# Reading a minibinder one replacement at a time

Our target is an LLM class flavin-dependent oxidoreductase from Actinomycetes.

Target sequence: QVADGWLGTSFVPEGAAEGYFAPLDEGLAAAGRERAGFDVCQGAEVAFARDEEALAAMVAGRKKELAFSLGGMGSASTNFYNRAYSRQGWADVAAEVRGRWQAGDRDGAAGLVTDEMVLATTLIGTEDMIRRRLRVWRDAGVDTVRLYPAGDTLTERLDTLGRAIELVHAT

Starting minibinder: SSLRARKTAPGRYLLEAASGASSELRVDADGRITLDPALRSLSVRFADGFVVEDDDGRRVYFP

Predicted starting complex, target first:
Amino acid sequence: QVADGWLGTSFVPEGAAEGYFAPLDEGLAAAGRERAGFDVCQGAEVAFARDEEALAAMVAGRKKELAFSLGGMGSASTNFYNRAYSRQGWADVAAEVRGRWQAGDRDGAAGLVTDEMVLATTLIGTEDMIRRRLRVWRDAGVDTVRLYPAGDTLTERLDTLGRAIELVHAT
Amino acid sequence: SSLRARKTAPGRYLLEAASGASSELRVDADGRITLDPALRSLSVRFADGFVVEDDDGRRVYFP
């Protein structure tokens, strides 16, 4: 199964090149390339942890954000995050997180989010962890990764993007 | 680490990183985009290149 939704899109092979990507085509032609095929996109936050303490903090913070996304955004039928995680095998957890969140138990909701839920669906980790996850995604058929970079400043976010792009292309 | 883009006129660009940080972008002349406020996201293809997309779904690809 491939990831899709608000974090993923696909190109229609023949039609998309003519109307929507003229400026891009100029750059591709200069590189001797053509756009083709179906584009499977996976979105992910990316954050590089320098040590175990930083990693634990990033994961804990992401659990809180994920609990909000799973429990607080929209209704059960319109909550994109809840549906996405449910389709990936976490339906029971996603429902329980939502229940706790809606009942006002936000800490309890965050506590139900597992490390695996965060690590398998983000690019949070050490470089080695992120390389392995990228290989899993590529082997599963992902063509494009939409990166949401960590960082408090523009400079930090650019640096995060640069590091992440390098890893994606090295996969 | 990488990022790049560069050009700098007529649609402009820059982006850069590898810790000469930077940013800008633009495009316009009905291709819109612009960028910055703190770089929402960028899409990267495993093959190569990356794509910037604005809120209207307009895209620019950089090899």
């Amino acid at each position: 199964q491939v990831a899709d939704g608000w974090l993923g899109t696909s190109f229609v092979p023949e039609g998309a090149a003519e109307g929507y990507f003229a400026p891009l085509d100029e750059g591709l032609a200069a590189a001797g390339r053509e756009r083709a095929g179906f584009d499977v996109c996976q979105g992910a936050e990316v954050a590089f942890a320098r040590d175990e303490e930083a990693l634990a903090a990033m994961v804990a913070g992401r659990k809180k954000e994920l609990a909000f996304s799973l429990g607080g955004m929209g209704s059960a039928s319109t909550n994109f995050y809840n549906r996405a995680y449910s389709r990936q095998g976490w339906a029971d957890v996603a429902a329980e997180v939502r229940g706790r969140w809606q009942a006002g138990d936000r800490d309890g909701a965050a506590g139900l989010v597992t490390d695996e839920m965060v690590l398998a669906t983000t690019l949070i980790g050490t470089e080695d962890m992120i390389r392995r996850r990228l290989r899993v995604w590529r082997d599963a058929g992902v063509d494009t990764v939409r990166l949401y970079p960590a960082g408090d400043t523009l400079t930090e976010r650019l640096d995060t993007l640069g590091r992440a792009i390098e890893l994606v292309h090295a996969t | 680490s990488s990022l790049r883009a560069r050009k700098t006129a007529p649609g402009r660009y820059l982006l850069e990183a590898a810790s000469g940080a930077s940013s800008e972008l633009r495009v316009d002349a009905d291709g819109r985009i612009t960028l910055d406020p703190a770089l929402r996201s960028l899409s990267v293809r495993f093959a190569d290149g990356f794509v910037v997309e604005d809120d209207d779904g307009r895209r620019v690809y950089f090899p």

Every structure here is computed, and every verdict on binding is drawn from those predictions, with nothing measured.

## Design 1: F to E at position 46

This replacement brings a large predicted loss. In the starting binder, loop residue F46 nestles among the target's L134, R138, V142, D143, V145, V168 and T171. With glutamate, no reliable complex emerges, probably because a charge is a poor substitute for a ring in this mostly nonpolar pocket.

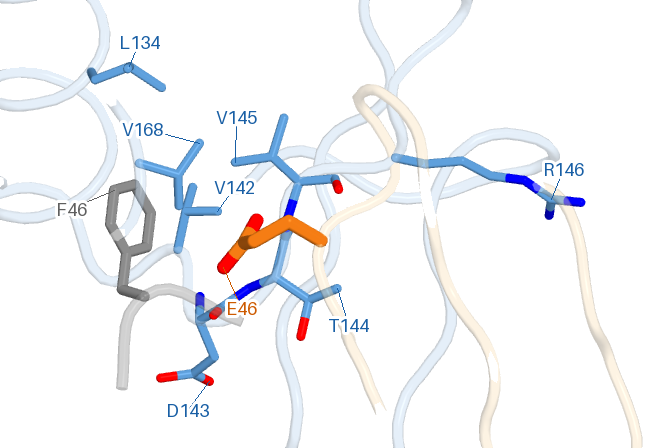
F to E at position 46, overlaid on the earlier pose near target L134, V145 and V168, with the old side chain gray, the new orange and target residues blue. Only one of the repeated predictions is pictured each time, with dashes for its possible hydrogen bonds; the text counts only contacts that most of the models share.

## Design 2: A to L at position 21

Here we get a large predicted loss. The binder's A21 sits in a loop against target T155, and with leucine the binder has no convincing placement. Perhaps there is only room for something small.

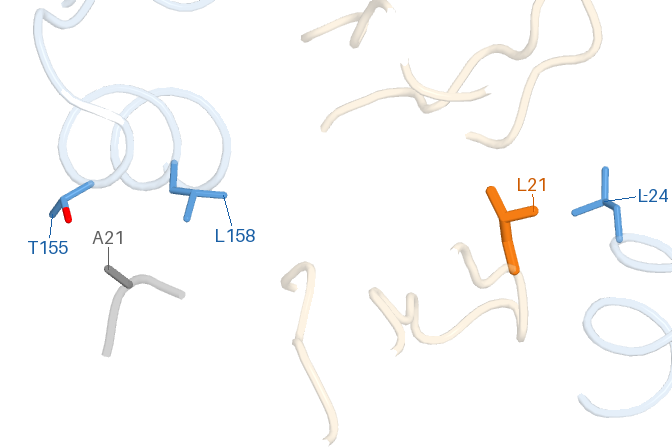
A to L at position 21, overlaid on the earlier pose beside target T155 and L158.

## Design 3: S to V at position 23, F to Y at position 46

The pair yields a predicted gain and becomes the working design. The binder's V23 rests on target L154 as serine did, but offers a greasier surface. Y46 keeps the ring's contacts and adds hydrogen bonds to the backbone of target L134 and R138, while binder S2 reaches target G162. Either replacement could be helping; we can't separate them.

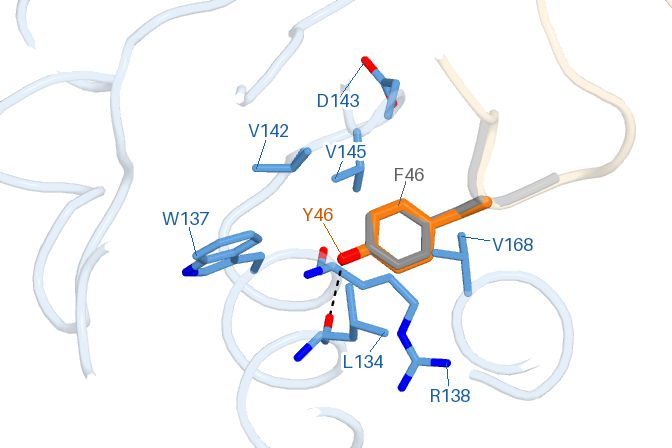
F to Y at position 46, among target L134, W137, R138, V142 and V168.

## Design 4: D to T at position 48

The result is a predicted loss. Both side chains only graze target H169 from a binder loop. Elsewhere, though, binder R45 loses its backbone hydrogen bond to H169, and binder L3 leaves target L158. Aspartate may help by shaping the loop.

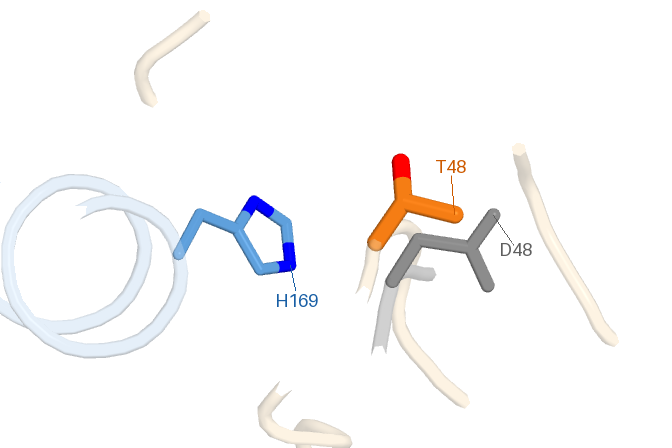
D to T at position 48, next to target H169.

## Design 5: V to A at position 44

This one is a predicted gain, and we carry it forward. Position 44 lies in the binder's first strand, which pairs with a target strand. Alanine keeps the backbone bond to target V145 and the packing on I165 and V168, giving up L147 and H169.

Why would less side chain help? It may let the strand settle better. Binder L39 and R40 now make backbone hydrogen bonds to target R157, and binder S43 meets target R146, although binder S2 leaves G162.

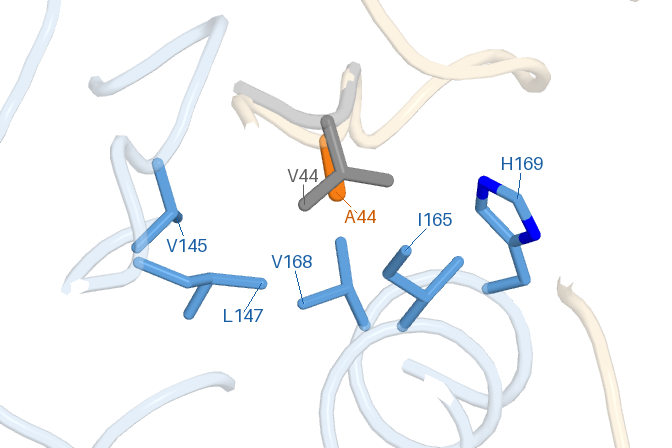
V to A at position 44, with target V145, L147, I165, V168 and H169.

## Design 6: A to S at position 44, D to A at position 48, R to V at position 59

Together these give a large predicted loss, with no dependable pose. Serine brings a hydroxyl to where alanine touched target I165 and V168, the binder's loop loses its aspartate near H169, and valine cannot keep binder R59's salt bridge to target D39. Any of these could contribute.

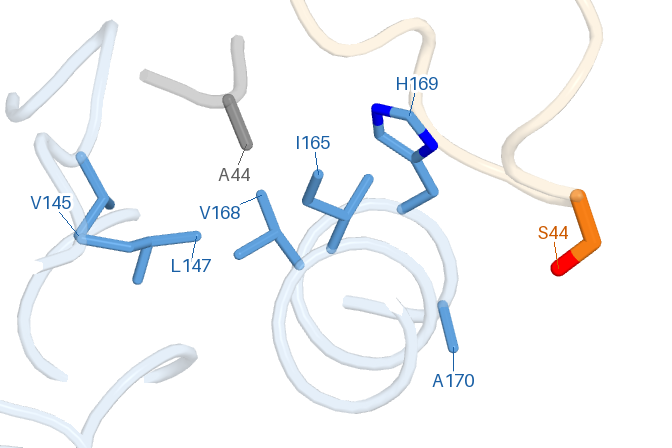
A to S at position 44, overlaid on the earlier pose near target V145, I165 and V168.

## Design 7: L to F at position 3, L to T at position 15, R to T at position 40

We see a large predicted loss. In the working design, L3 leans on target L158, L15 brushes it, and R40 makes a backbone hydrogen bond to target R157. The new binder finds no trustworthy placement, and we can't say which loop replacement is responsible.

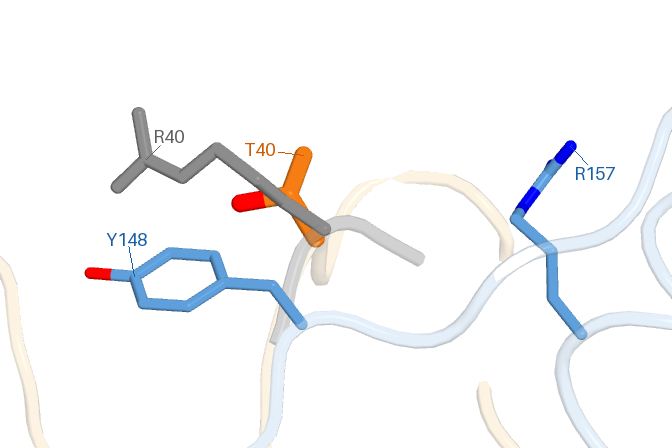
R to T at position 40, near target Y148 and R157.

## Design 8: D to E at position 36, L to E at position 42, G to S at position 49

The predicted loss is large, and the pose becomes uncertain. Binder L42 pairs with the backbone of target L147 and lies against L161, an awkward setting for a charge. But binder G49 also made a backbone hydrogen bond to target H169, and binder D36 skimmed L154, so the glutamate at 42 is only a suspect.

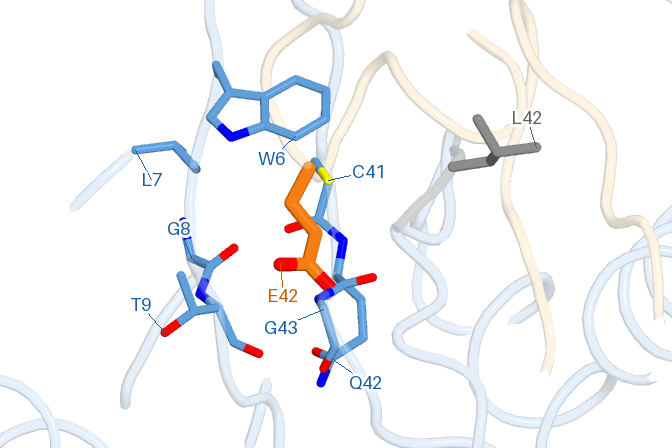
L to E at position 42, overlaid on the earlier pose, with target W6, L7 and Q42 among the residues drawn.

## Design 9: S to R at position 1, L to K at position 42, A to G at position 44

This combination produces a large predicted loss and no credible complex. Binder S1 had only fleeting contact with target G162 and E166, so the strand seems the likelier trouble. Lysine brings a charge toward target L161, while glycine adds flexibility and removes the methyl that met I165 and V168.

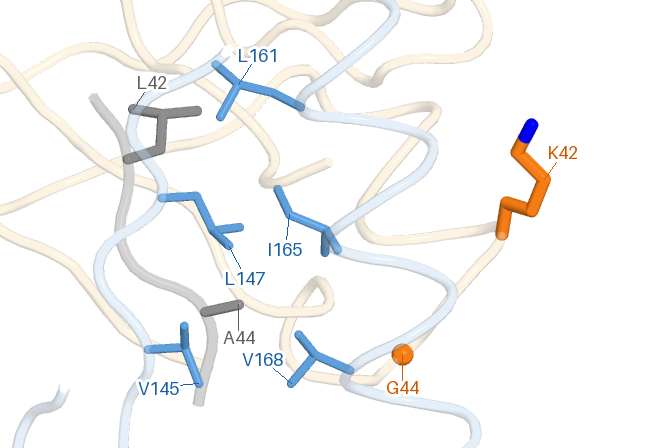
A to G at position 44 and L to K at position 42, overlaid on the earlier pose near target L147, L161 and I165.

## Design 10: L to R at position 3, Y to F at position 46

A large predicted loss follows, without a reliable pose. Arginine replaces the binder's nonpolar contact with target L158, and phenylalanine lacks the hydroxyl for bonding to the backbone of target L134 and R138. Remember that the starting binder docks with F46, so that replacement may not be the whole story.

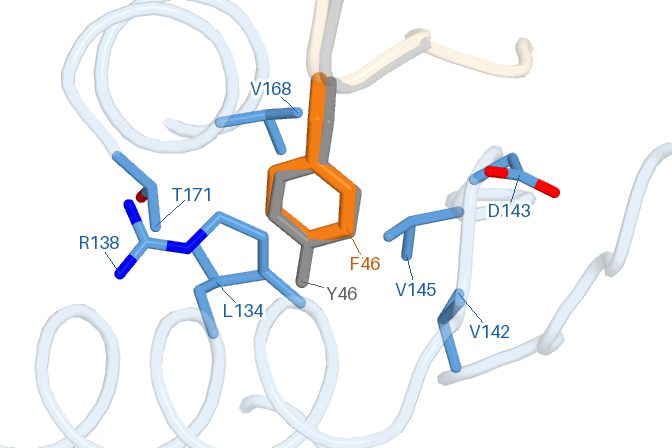
Y to F at position 46, among target L134, R138, V142 and V168.

## Design 11: G to R at position 57

Predicted binding is essentially unchanged. Glycine, in the binder's third strand, has no lasting target contact, and arginine just brushes target L7. Binder S2 picks up target G162, and binder A38 a backbone hydrogen bond to R157, to no clear benefit. The working design stays.

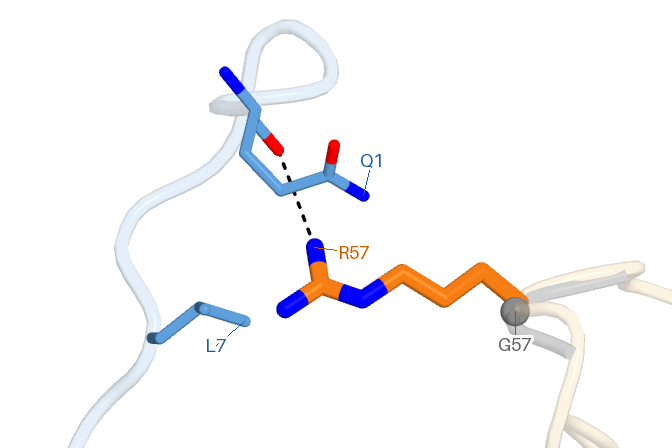
G to R at position 57, with target Q1 and L7.

## Design 12: K to Q at position 7

We find neither a predicted gain nor a loss to speak of. Neither side chain holds a contact with the target from this binder loop, which probably explains the indifference. We keep the lysine.

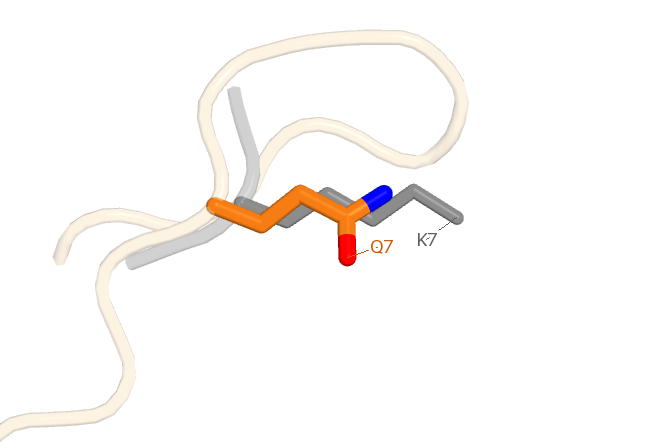
K to Q at position 7, with no target residue near enough to draw.

## Design 13: S to A at position 43

The replacement causes a large predicted loss. Binder S43 lies in the pairing strand against target R146, and with alanine no firm pose is found. The hydroxyl seems to matter, though its packing contact alone doesn't explain so large an effect.

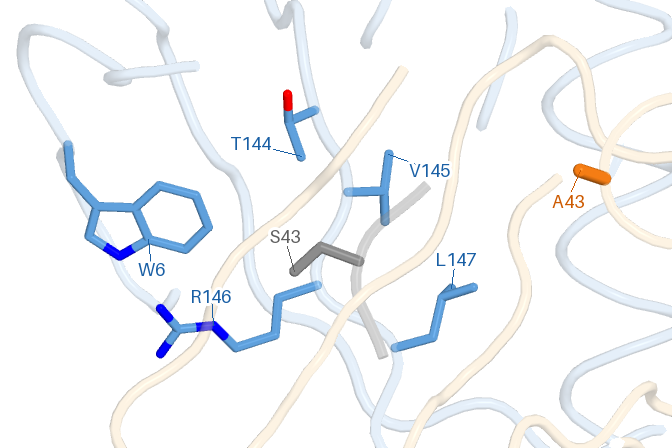
S to A at position 43, overlaid on the earlier pose beside target T144, V145 and R146.

## Design 14: V to A at position 23, L to F at position 42, A to M at position 44

These add up to a large predicted loss. Binder A23 still touches target L154 and the strands still pair, but F42 lets go of target L161, and M44 trades V168 for H169. Backbone hydrogen bonds from binder L39 and R40 to R157, and from binder R45 to H169, disappear. Extra bulk may be prying the strand out of position, though the change at 23 could also contribute.

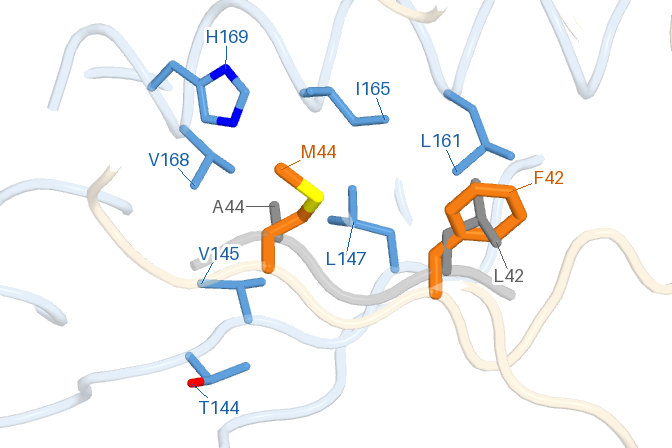
A to M at position 44 and L to F at position 42, facing target L161, I165, V168 and H169.

## Design 15: S to D at position 43

The outcome is a large predicted loss, with no settled pose. You might expect aspartate to suit target R146, which the serine touches. Yet it fails as alanine does, suggesting that this spot wants something small, polar and uncharged.

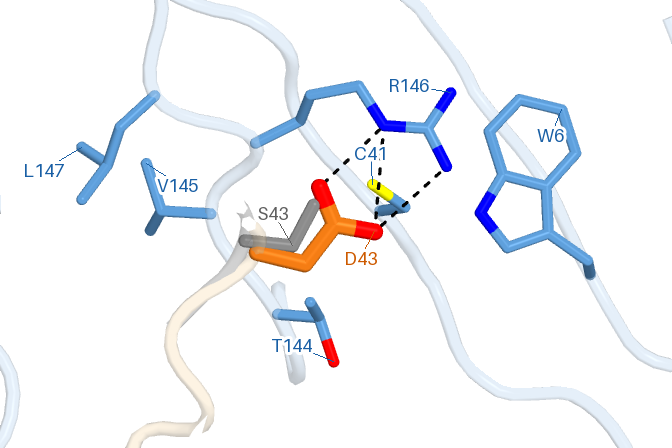
S to D at position 43, overlaid on the earlier pose near target W6, T144 and R146.

## Design 16: F to K at position 50, E to D at position 53

For this pair the predicted loss is large, and the complex is no longer well defined. Both sit in the binder's second strand, where F50 covered target I165 and E53 formed a salt bridge with target R146. Lysine gives up the aromatic surface, and the shorter aspartate may not reach; either could matter.

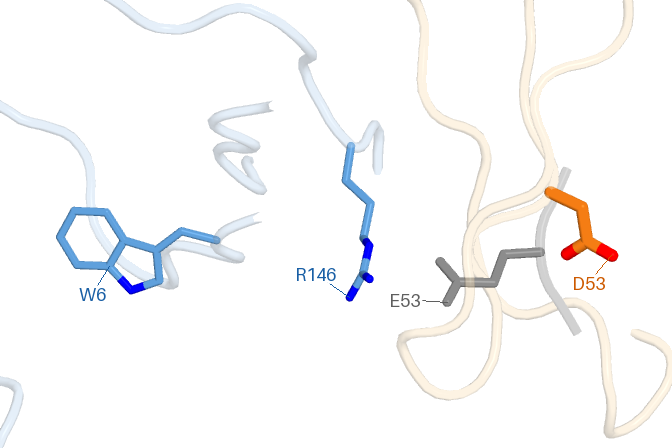
E to D at position 53, with target W6 and R146.

## Design 17: E to P at position 24, T to S at position 34, L to V at position 42

The three deliver a predicted gain and enter the working design. Binder positions 24 and 34 have no lasting target contact before or after. V42 keeps the backbone bond to target L147 and the packing on L161.

Around it, things shift. Binder L3 reaches target I165, D36 meets L154, and A38 takes over backbone bonding to R157 from L39 and R40, while S41 leaves target Y148. Valine suits strands and proline stiffens loops, but neither can claim the credit alone.

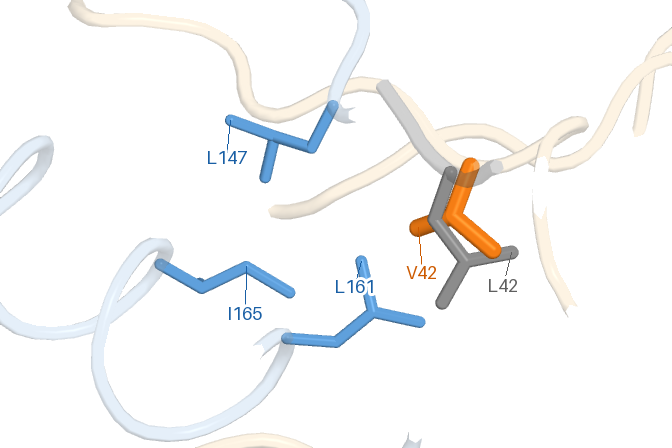
L to V at position 42, with target L147, L161 and I165.

## The resulting binder

Design 17 is the best overall, a large predicted gain over the start, with a confidently modelled interface. It carries V23, P24, S34, V42, A44 and Y46.

Final sequence: SSLRARKTAPGRYLLEAASGASVPLRVDADGRISLDPALRSVSARYADGFVVEDDDGRRVYFP

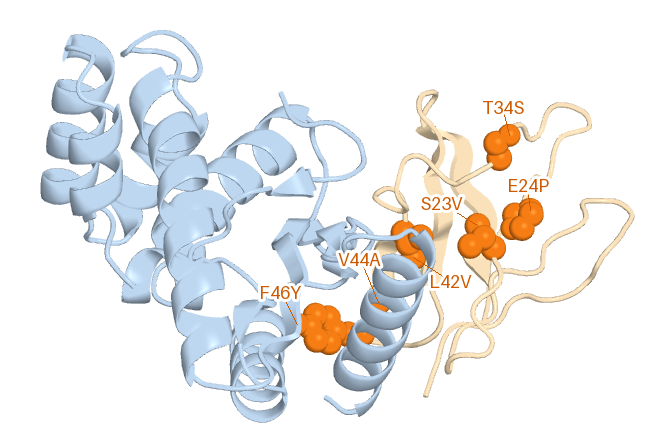
The whole final complex, with the target pale blue, the binder pale orange and side chains that differ from the start as orange spheres.

## What this target wants

The predictions favor a binder strand that pairs with target V145 and L147 and turns compact, nonpolar side chains toward L161, I165 and V168: valine at 42 and alanine at 44, with serine between them against target R146. Just beyond, they favor an aromatic ring at 46, in the pocket lined by target L134, R138 and V142. Tyrosine can also bond to the backbone there.

Around that core, the favored binder lays nonpolar L3, A17, V23, L39 and F50 along the target helix that includes L154, L158 and I165. It keeps a small residue at 21 and aspartate at 48, and its R40 and R59 form salt bridges with target E45 and D39.

The predictions argue against glutamate at 46, leucine at 21, threonine at 48, and alanine or aspartate at 43. More tentatively, since those replacements come in groups, they also discourage charge or extra bulk at 42, and serine, glycine or methionine at 44.